A surface built from β-strands offers a helical binder an awkward mixture: exposed backbone groups that need hydrogen bonds, nonpolar side chains that need cover, and charges scattered between them. The site considered here, on a DUF4352 domain-containing protein from Actinomycete genus Actinoallomurus, posed all three problems. Every structure and binding effect below was predicted by computation; none was measured.

The target sequence was: MRTLALTTVLLVAGCAGSPPAGSAPRPAASPSPAATGLPVPVAAGTVHNDRTSFLVRIRSARIAKHYFVDGRMAQDAPPGSELVIVQLVVTNTGRAPSHLEATDPQPLVLIDTKGGTHGIVRQWATGHDFAPGSAVVEPYVFYSTSGKKPASVTVTLTGADGSRSVANLALPR

The starting design, a 79-residue minibinder, was: MSEEEEFKNLSLEEKVELLEKYGAKDPKKFKKTVDAYIKAYKEYKEGRISQEEYQEKAEKFNDLLDKYYEKYKKEKEKK

Backbone model:
Amino acid sequence: MRTLALTTVLLVAGCAGSPPAGSAPRPAASPSPAATGLPVPVAAGTVHNDRTSFLVRIRSARIAKHYFVDGRMAQDAPPGSELVIVQLVVTNTGRAPSHLEATDPQPLVLIDTKGGTHGIVRQWATGHDFAPGSAVVEPYVFYSTSGKKPASVTVTLTGADGSRSVANLALPR
Amino acid sequence: MSEEEEFKNLSLEEKVELLEKYGAKDPKKFKKTVDAYIKAYKEYKEGRISQEEYQEKAEKFNDLLDKYYEKYKKEKEKK
């Protein structure tokens, strides 16, 4: 019973050690339309897949006409549109090597100030597995329609049991 | 072949030379950013810097290319 009690204590301590609601200070992050049913955006969040857990945050977001990669023009915005290029920091906080897109090829959705959703246009691209304790920066590209500014990015992963983990991330100012 | 396809087919060095000429607003800063990217790419491939450090330099370079290419297109349209 001590092993079961220790396991239970670790689970309870892990749950009790969860960040309190105030652990995500509220800097002047862009107001999300939280009234649309999404949680208030946070600076960093946790998601998991079948293999591991990740801490995710947005390092930067920028508006562009072209997404260049290593001198190559990899994506262009169509007329009347712009690209939103998001640099996501993904830290493997679990126990197994993995990468964010290993089981969910569309893990990110851009949310605009009008509550519209935008899927990945480019660079949901295959990553390579990276070890526990390591971090990578992954670029993601979205279209932005005229007059609709980016507000937040959701990251969603699905476990083998069908459960979903979601982080609604604030864009850096 | 369109001008956009001609640009896409240029080598990195050719693209940099072309954009530096048309992005003359701050060519010293442009060259500094390009040199930092080239150095970071090499160091990353040699395992001497983290992927995070590499991506910081790569993102600055990619952003600069977008801005200078837009200016280059506008200058070409005047002809």
């Amino acid at each position: 019973m001590r092993t079961l009690a220790l396991t239970t204590v670790l689970l309870v301590a892990g749950c009790a050690g969860s960040p309190p609601a105030g652990s995500a200070p509220r800097p002047a992050a862009s107001p999300s339309p939280a009234a649309t049913g999404l949680p208030v955006p946070v600076a960093a969040g946790t998601v998991h897949n079948d293999r591991t857990s990740f801490l995710v945050r947005i390092r930067s977001a920028r508006i562009a006409k072209h997404y260049f990669v290593d001198g190559r023009m990899a994506q262009d915005a169509p007329p009347g549109s712009e690209l939103v290029i998001v640099q996501l920091v993904v830290t493997n906080t679990g126990r197994a090597p993995s990468h964010l897109e290993a089981t969910d090829p569309q893990p990110l959705v851009l949310i605009d100030t009008k509550g519209g959703t935008h899927g990945i246009v480019r660079q949901w691209a295959t990553g390579h597995d990276f070890a526990p304790g390591s971090a990578v920066v992954e670029p993601y590209v979205f279209y932005s329609t005229s007059g609709k500014k980016p507000a937040s990015v959701t990251v969603t992963l699905t476990g083998a049991d069908g459960s979903r983990s979601v982080a609604n991330l604030a864009l850096p100012r | 072949m369109s001008e956009e396809e001609e640009f896409k087919n240029l080598s990195l060095e050719e693209k940099v030379e072309l954009l530096e000429k048309y992005g003359a607003k701050d060519p010293k800063k442009f060259k500094k950013t390009v040199d930092a990217y080239i150095k970071a790419y090499k160091e990353y491939k040699e395992g001497r810097i983290s992927q995070e450090e590499y991506q910081e330099k790569a993102e600055k370079f990619n952003d600069l290319l977008d801005k200078y290419y837009e200016k280059y297109k506008k200058e070409k349209e005047k002809k």

The binder's fourth helix lay along the strands, from target V137, past target R62, to target H66 and F68. Its first helix covered target M73, while its second and third met the loop carrying target D70 and G71. Each step made substitutions in the current lead, initially this starting design.

The first step was Q55H + N62Q, in the fourth helix. Binder Q55 had rested on target V137, and binder N62 had touched target F68 and hydrogen-bonded to its backbone. The variant scored far below the starting design. No reliable complex was modelled, and neither substitution could be singled out as the cause.

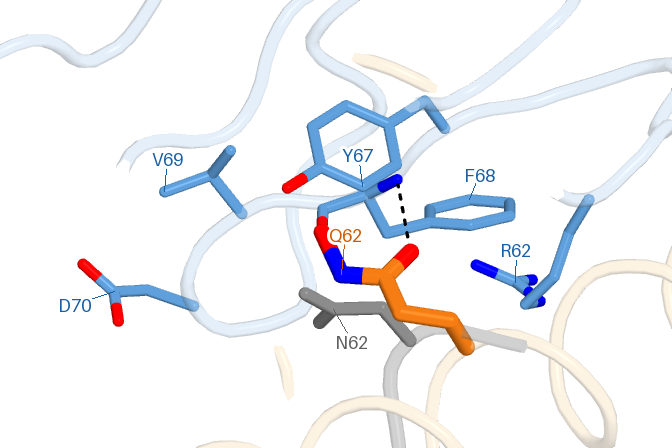
N62Q near target Y67 and F68, with the old side chain gray, the new one orange and target residues blue. The close-ups each come from a single predicted structure, whose polar contacts are dashed; the description keeps to bonds found in a majority of the models.

In E4K + Q55H, the same change beside target V137 accompanied a charge reversal in the first helix, where binder E4 lay near the similarly charged target D76. Computed binding went down sharply, and the binder's placement became uncertain. Any relief of repulsion was evidently insufficient in this pairing.

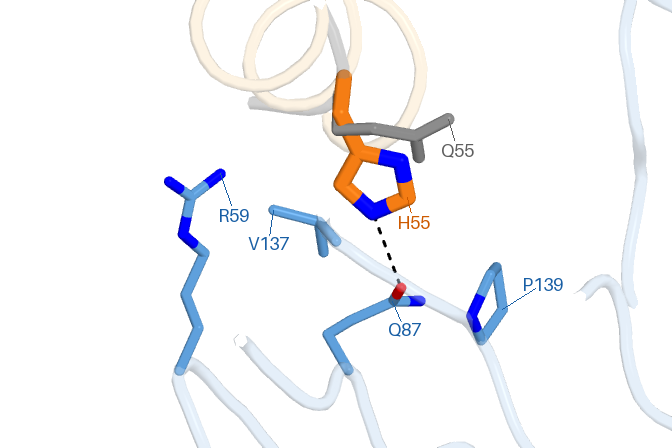
Q55H near target Q87, V137 and P139.

E4I + K73S replaced that glutamate near target D76 and a fourth-helix lysine that grazed target H66. The pair ranked worse. Neither new side chain kept a steady contact, and binder E59 lost its salt bridge to target R62, suggesting an indirect cost.

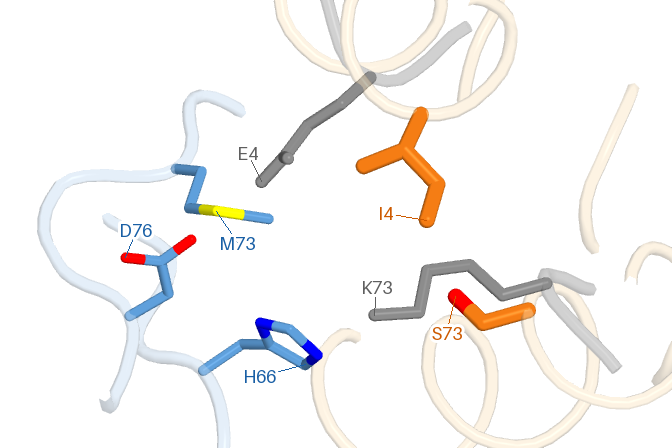
E4I + K73S with target H66, M73 and D76.

E59T changed the mid-helix glutamate that paired with target R62 and hydrogen-bonded to target Q87. Predicted binding was reduced. Threonine only leaned against target Q87, and the binder shifted. Although binder D66 picked up a salt bridge to target R62, it apparently could not replace the reach and charge of the glutamate.

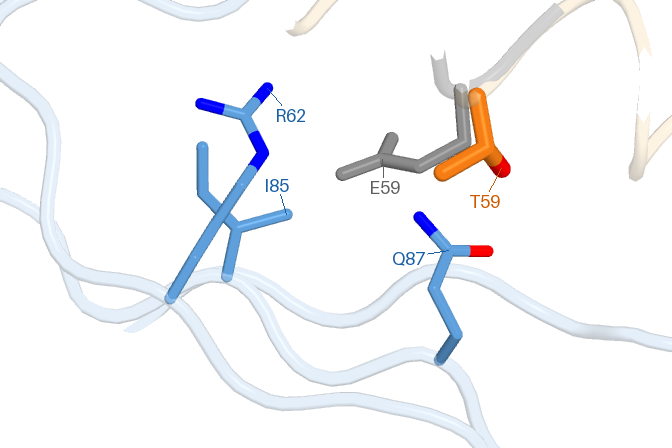
E59T near target R62 and Q87.

Next came E56M + Y69A, both in the fourth helix. Binder E56 had scarcely reached target R59, whereas binder Y69 nestled against target H66, F68 and M73. The pair was computed to be strongly unfavorable, with no dependable bound arrangement. Losing the aromatic ring was the likelier cause, since alanine covers little surface, but it was not tested alone.

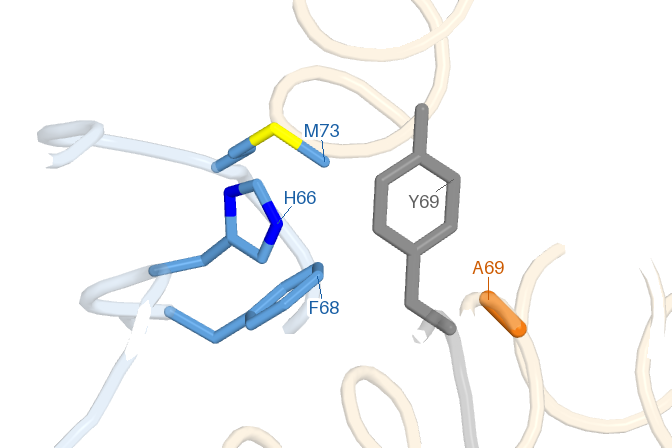
Y69A with target H66, F68 and M73.

E70D shortened a fourth-helix side chain that lay against target K65 and H66 and hydrogen-bonded to the latter. Predicted binding was essentially unchanged, and the substitution was not kept. Aspartate lost the packing but retained the hydrogen bond, which may have sufficed in this setting.

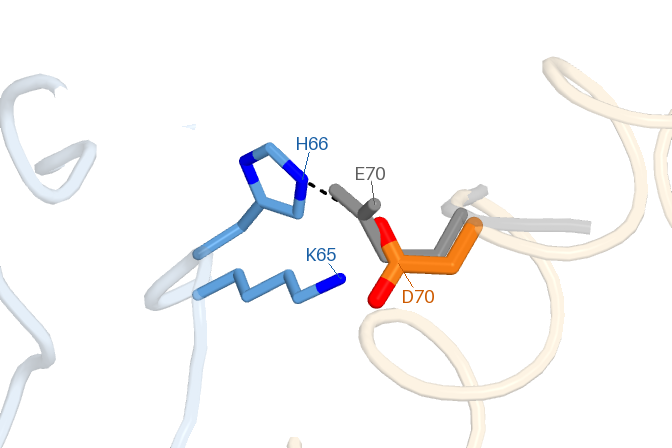
E70D beside target K65 and H66.

F7Y + E70K added a hydroxyl to the first-helix ring touching target F68 and M73, and reversed the charge beside target K65 and H66. The variant ranked far worse and could not be placed with confidence. Repulsion between lysines or burial of a polar hydroxyl could each have contributed.

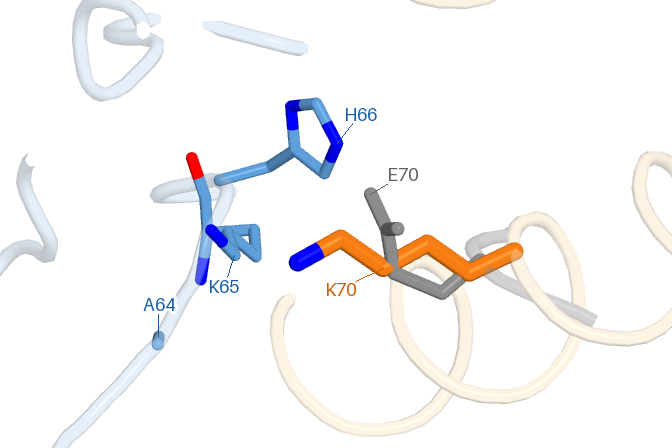
E70K near target A64, K65 and H66.

Q55D put a short acid in place of the glutamine on target V137. Computed binding dropped steeply, leaving no well-defined complex. A carboxylate is costly to strip of water and probably suited this nonpolar neighbor poorly.

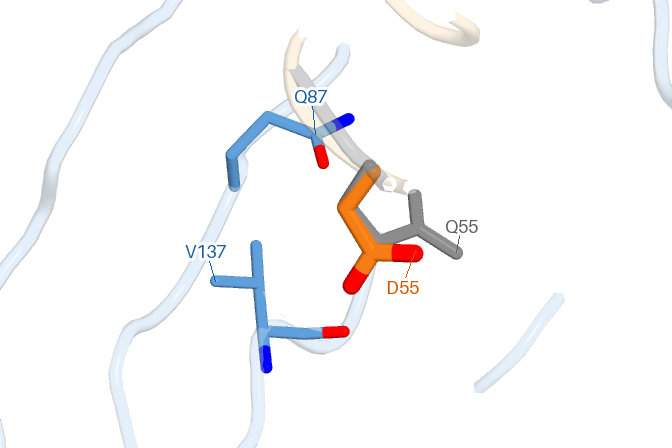
Q55D with target Q87 and V137.

E56Q + D66K altered the marginal contact with target R59 and a fourth-helix aspartate that touched target A64, H66 and F68 while hydrogen-bonding to the backbone of target K65 and H66. It scored far below the current lead, and no convincing complex emerged. Lysine cannot accept hydrogen bonds from backbone amides, making D66K the more plausible, though unproven, cause.

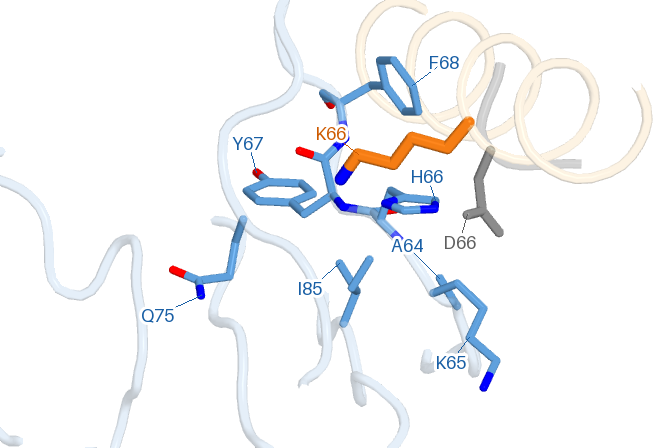
D66K near target A64, K65, H66 and F68.

With E59V + F61G, the fourth helix gave up the glutamate facing target R62 and Q87 and a ring that brushed target G71. Predicted binding was greatly reduced, and the binding geometry was unresolved. Valine cannot form a salt bridge, and glycine may have loosened the helix.

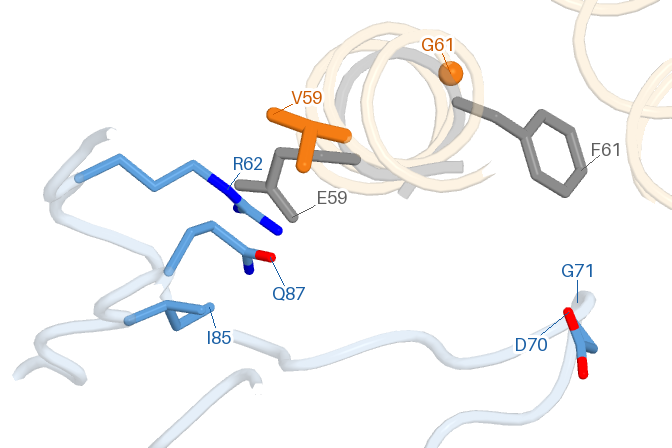
E59V + F61G with target R62, G71 and Q87.

Q55H + L65M changed the fourth-helix residues resting on target V137 and F68, respectively. The pair ranked better and became the current lead. Histidine spanned target V137 and P139, while methionine stayed on target F68. The binder shifted: its L12 reached target G71, its E59 exchanged a hydrogen bond to target Q87 for links to target R59 and S60, and its D63 lost a salt bridge to target R62. Because Q55H had fared badly with other partners, flexible methionine may have helped accommodate the ring, but neither substitution was isolated.

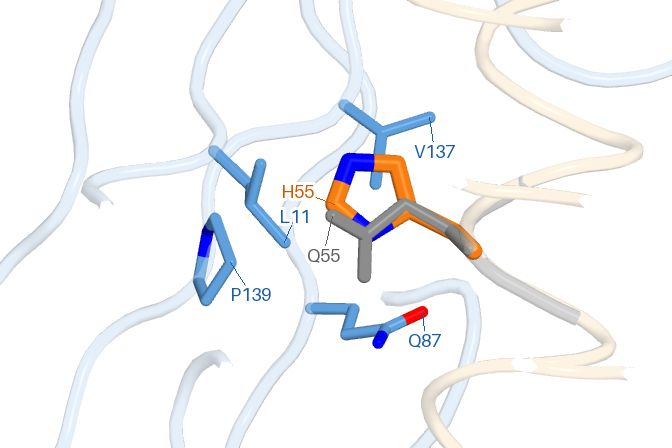
Q55H with target Q87, V137 and P139.

E70D was then repeated in the new lead, where the glutamate still touched target K65 and H66. This time computed binding went far down. Aspartate formed a salt bridge with target K65 but lost the hydrogen bond to target H66 as the binder moved. That bond had survived the earlier attempt, which may explain why the same shortening had different costs.

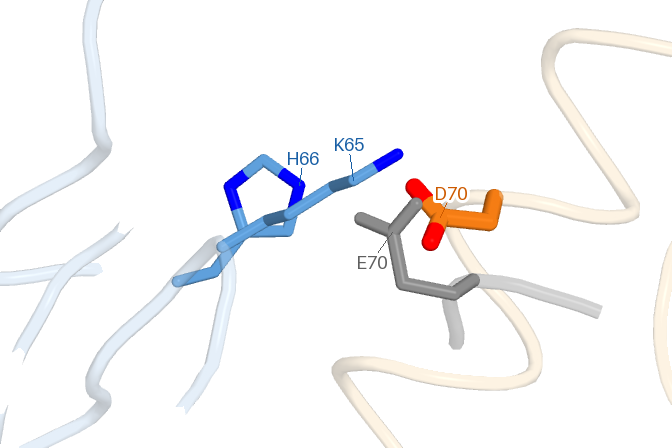
E70D near target K65 and H66.

N62Q lengthened the amide that touched target Y67 and F68 and bonded to the latter's backbone. It scored about level with the current lead and was not carried forward. Glutamine hydrogen-bonded to the backbone of target H66 and F68 and remained against target Y67, so either amide seemed able to serve here.

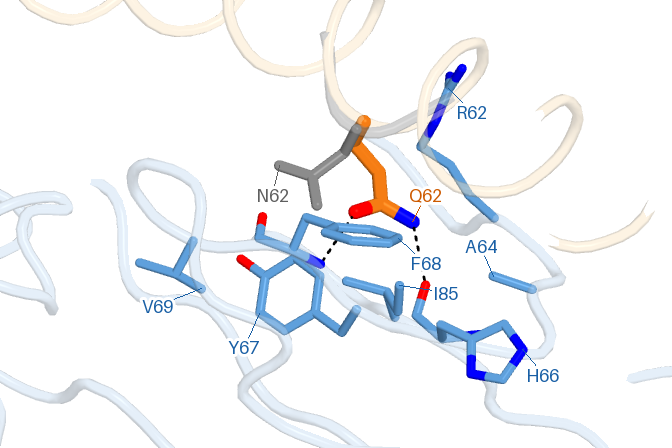
N62Q with target H66, Y67 and F68.

Q51L + E70L placed leucines at opposite ends of the fourth helix's contact surface. Binder Q51 had hydrogen-bonded to the backbone of target V137, and binder E70 to target H66. The result was computed to be highly unfavorable, without a trustworthy complex. Leucine side chains can make neither bond, a likely source of the penalty.

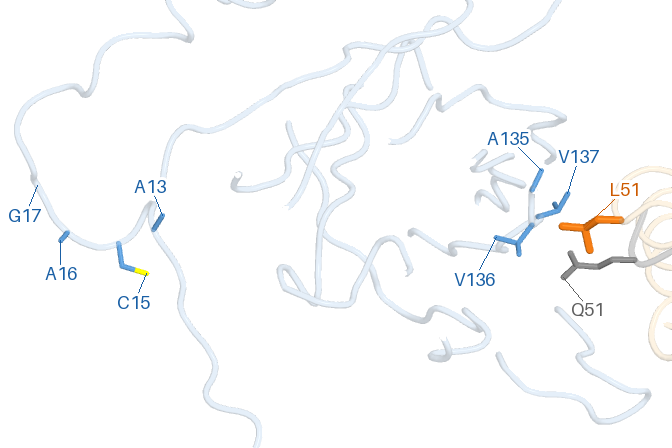
Q51L near target A135, V136 and V137.

Y41K replaced a third-helix tyrosine that only skimmed target D70. Predicted binding was improved, and the substitution joined the current lead. Lysine formed a salt bridge with that aspartate, probably turning a marginal position into a useful one. The binder also resettled, with its K15 against target G71, its Q51 against target V136 and its N62 hydrogen-bonded to target R62.

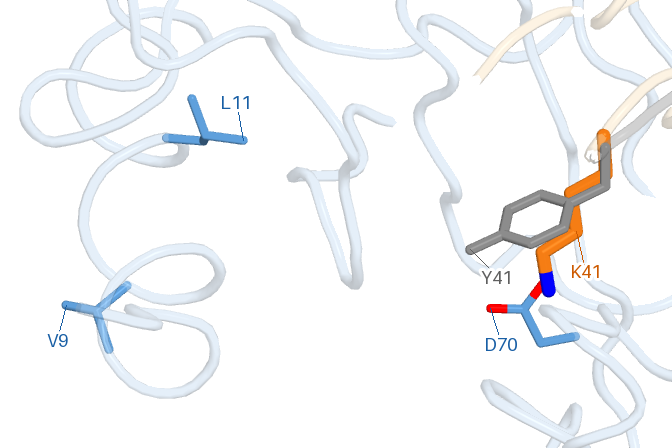
Y41K beside target D70.

L12Y + K73A enlarged the second-helix leucine on target G71 and trimmed the lysine at the fringe of target H66. The variant ranked far worse and had no credible placement. Tyrosine may have crowded the loop, although the two effects could not be separated.

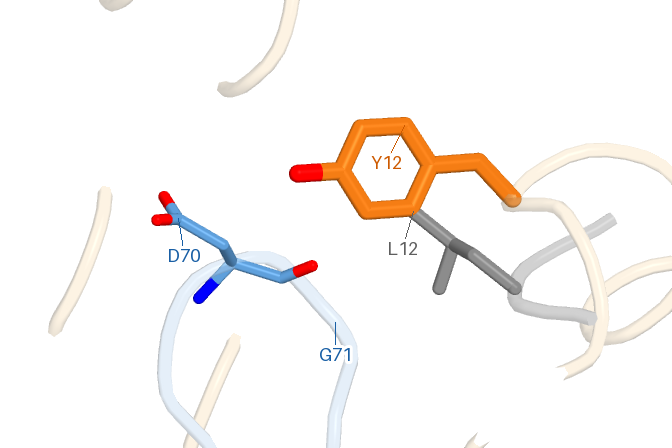
L12Y near target D70 and G71.

F7Y + Q51Y introduced tyrosines for the phenylalanine on target F68 and M73 and the glutamine on target V136 and V137. Computed binding fell heavily, and the modelled complex was unreliable. F7Y had now appeared in two unfavorable pairs, but a bulky ring against the strand was also a possible cause.

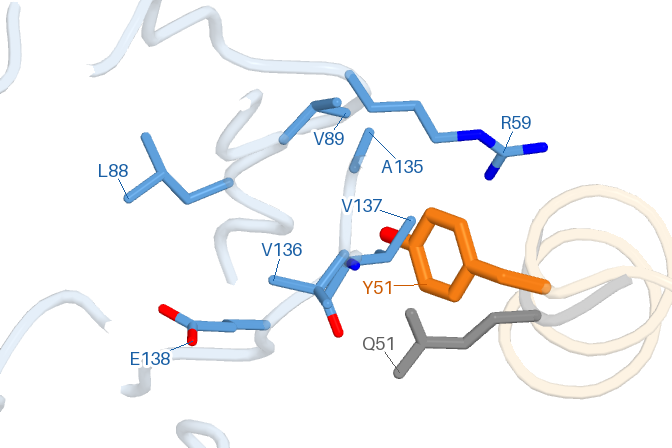
Q51Y with target A135, V136 and V137.

Q51S + D63E shortened the glutamine bonded to the backbone of target V137 and lengthened a fourth-helix aspartate that hardly reached target R62. The pair scored above the current lead and was kept. Serine preserved the backbone bond and the contact with target V136, while glutamate lay against target R62. Binder E52 now touched target V137, the backbone of binder H55 bonded to target Q87, and binder E56 formed a salt bridge with target R59. A closer approach allowed by serine, the longer reach of glutamate, or both could account for the gain.

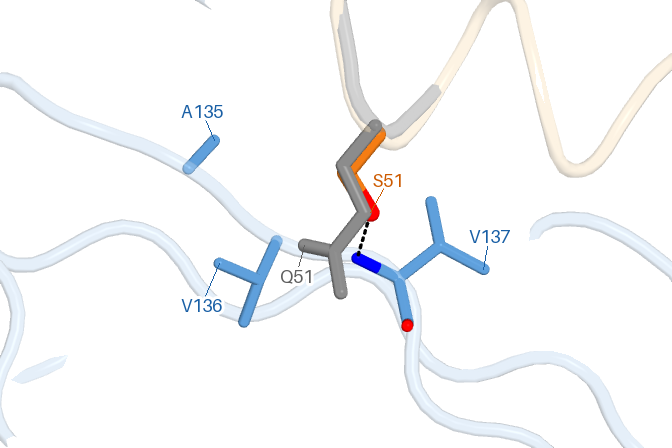
Q51S near target A135, V136 and V137.

This was the best design overall, carrying Y41K + Q51S + Q55H + D63E + L65M and ranking far better than the start, with a confidently predicted interface. Its sequence was: MSEEEEFKNLSLEEKVELLEKYGAKDPKKFKKTVDAYIKAKKEYKEGRISSEEYHEKAEKFNELMDKYYEKYKKEKEKK

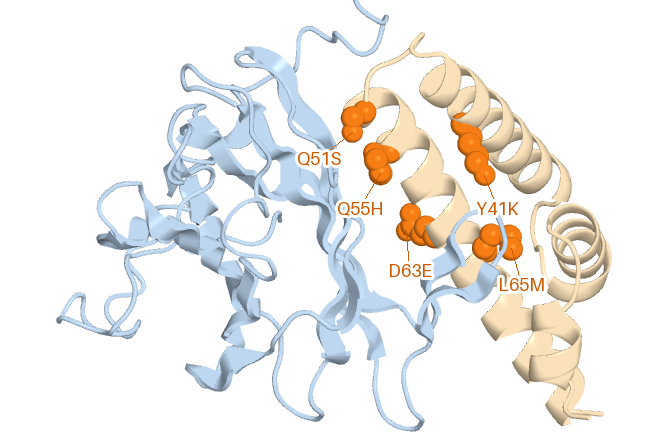
The final complex, with the target pale blue, the binder pale orange and side chains that differ from the start as orange spheres.

The predictions favored a helix that hydrogen-bonded to exposed target backbone, using a polar side chain such as serine at binder position 51, an amide at 62 and aspartate at 66. Glutamates at binder positions 52, 56, 59 and 63 suited the basic patch of target R57, R59 and R62. Binder E70 reached target H66, and binder K41 complemented target D70. Binder F7, M65 and Y69 covered the patch around target F68 and M73, while binder H55, favorable only in designs that also had M65, covered target V137 and P139.

Single substitutions argued against aspartate at binder position 55, threonine at 59 and, once the binder had shifted, a shorter acid at 70. Paired substitutions cautioned, less conclusively, against lysine at binder positions 66 or 70, leucine at 51 or 70, tyrosine at 7, 12 or 51, glycine within the fourth helix, and loss of the ring at 69.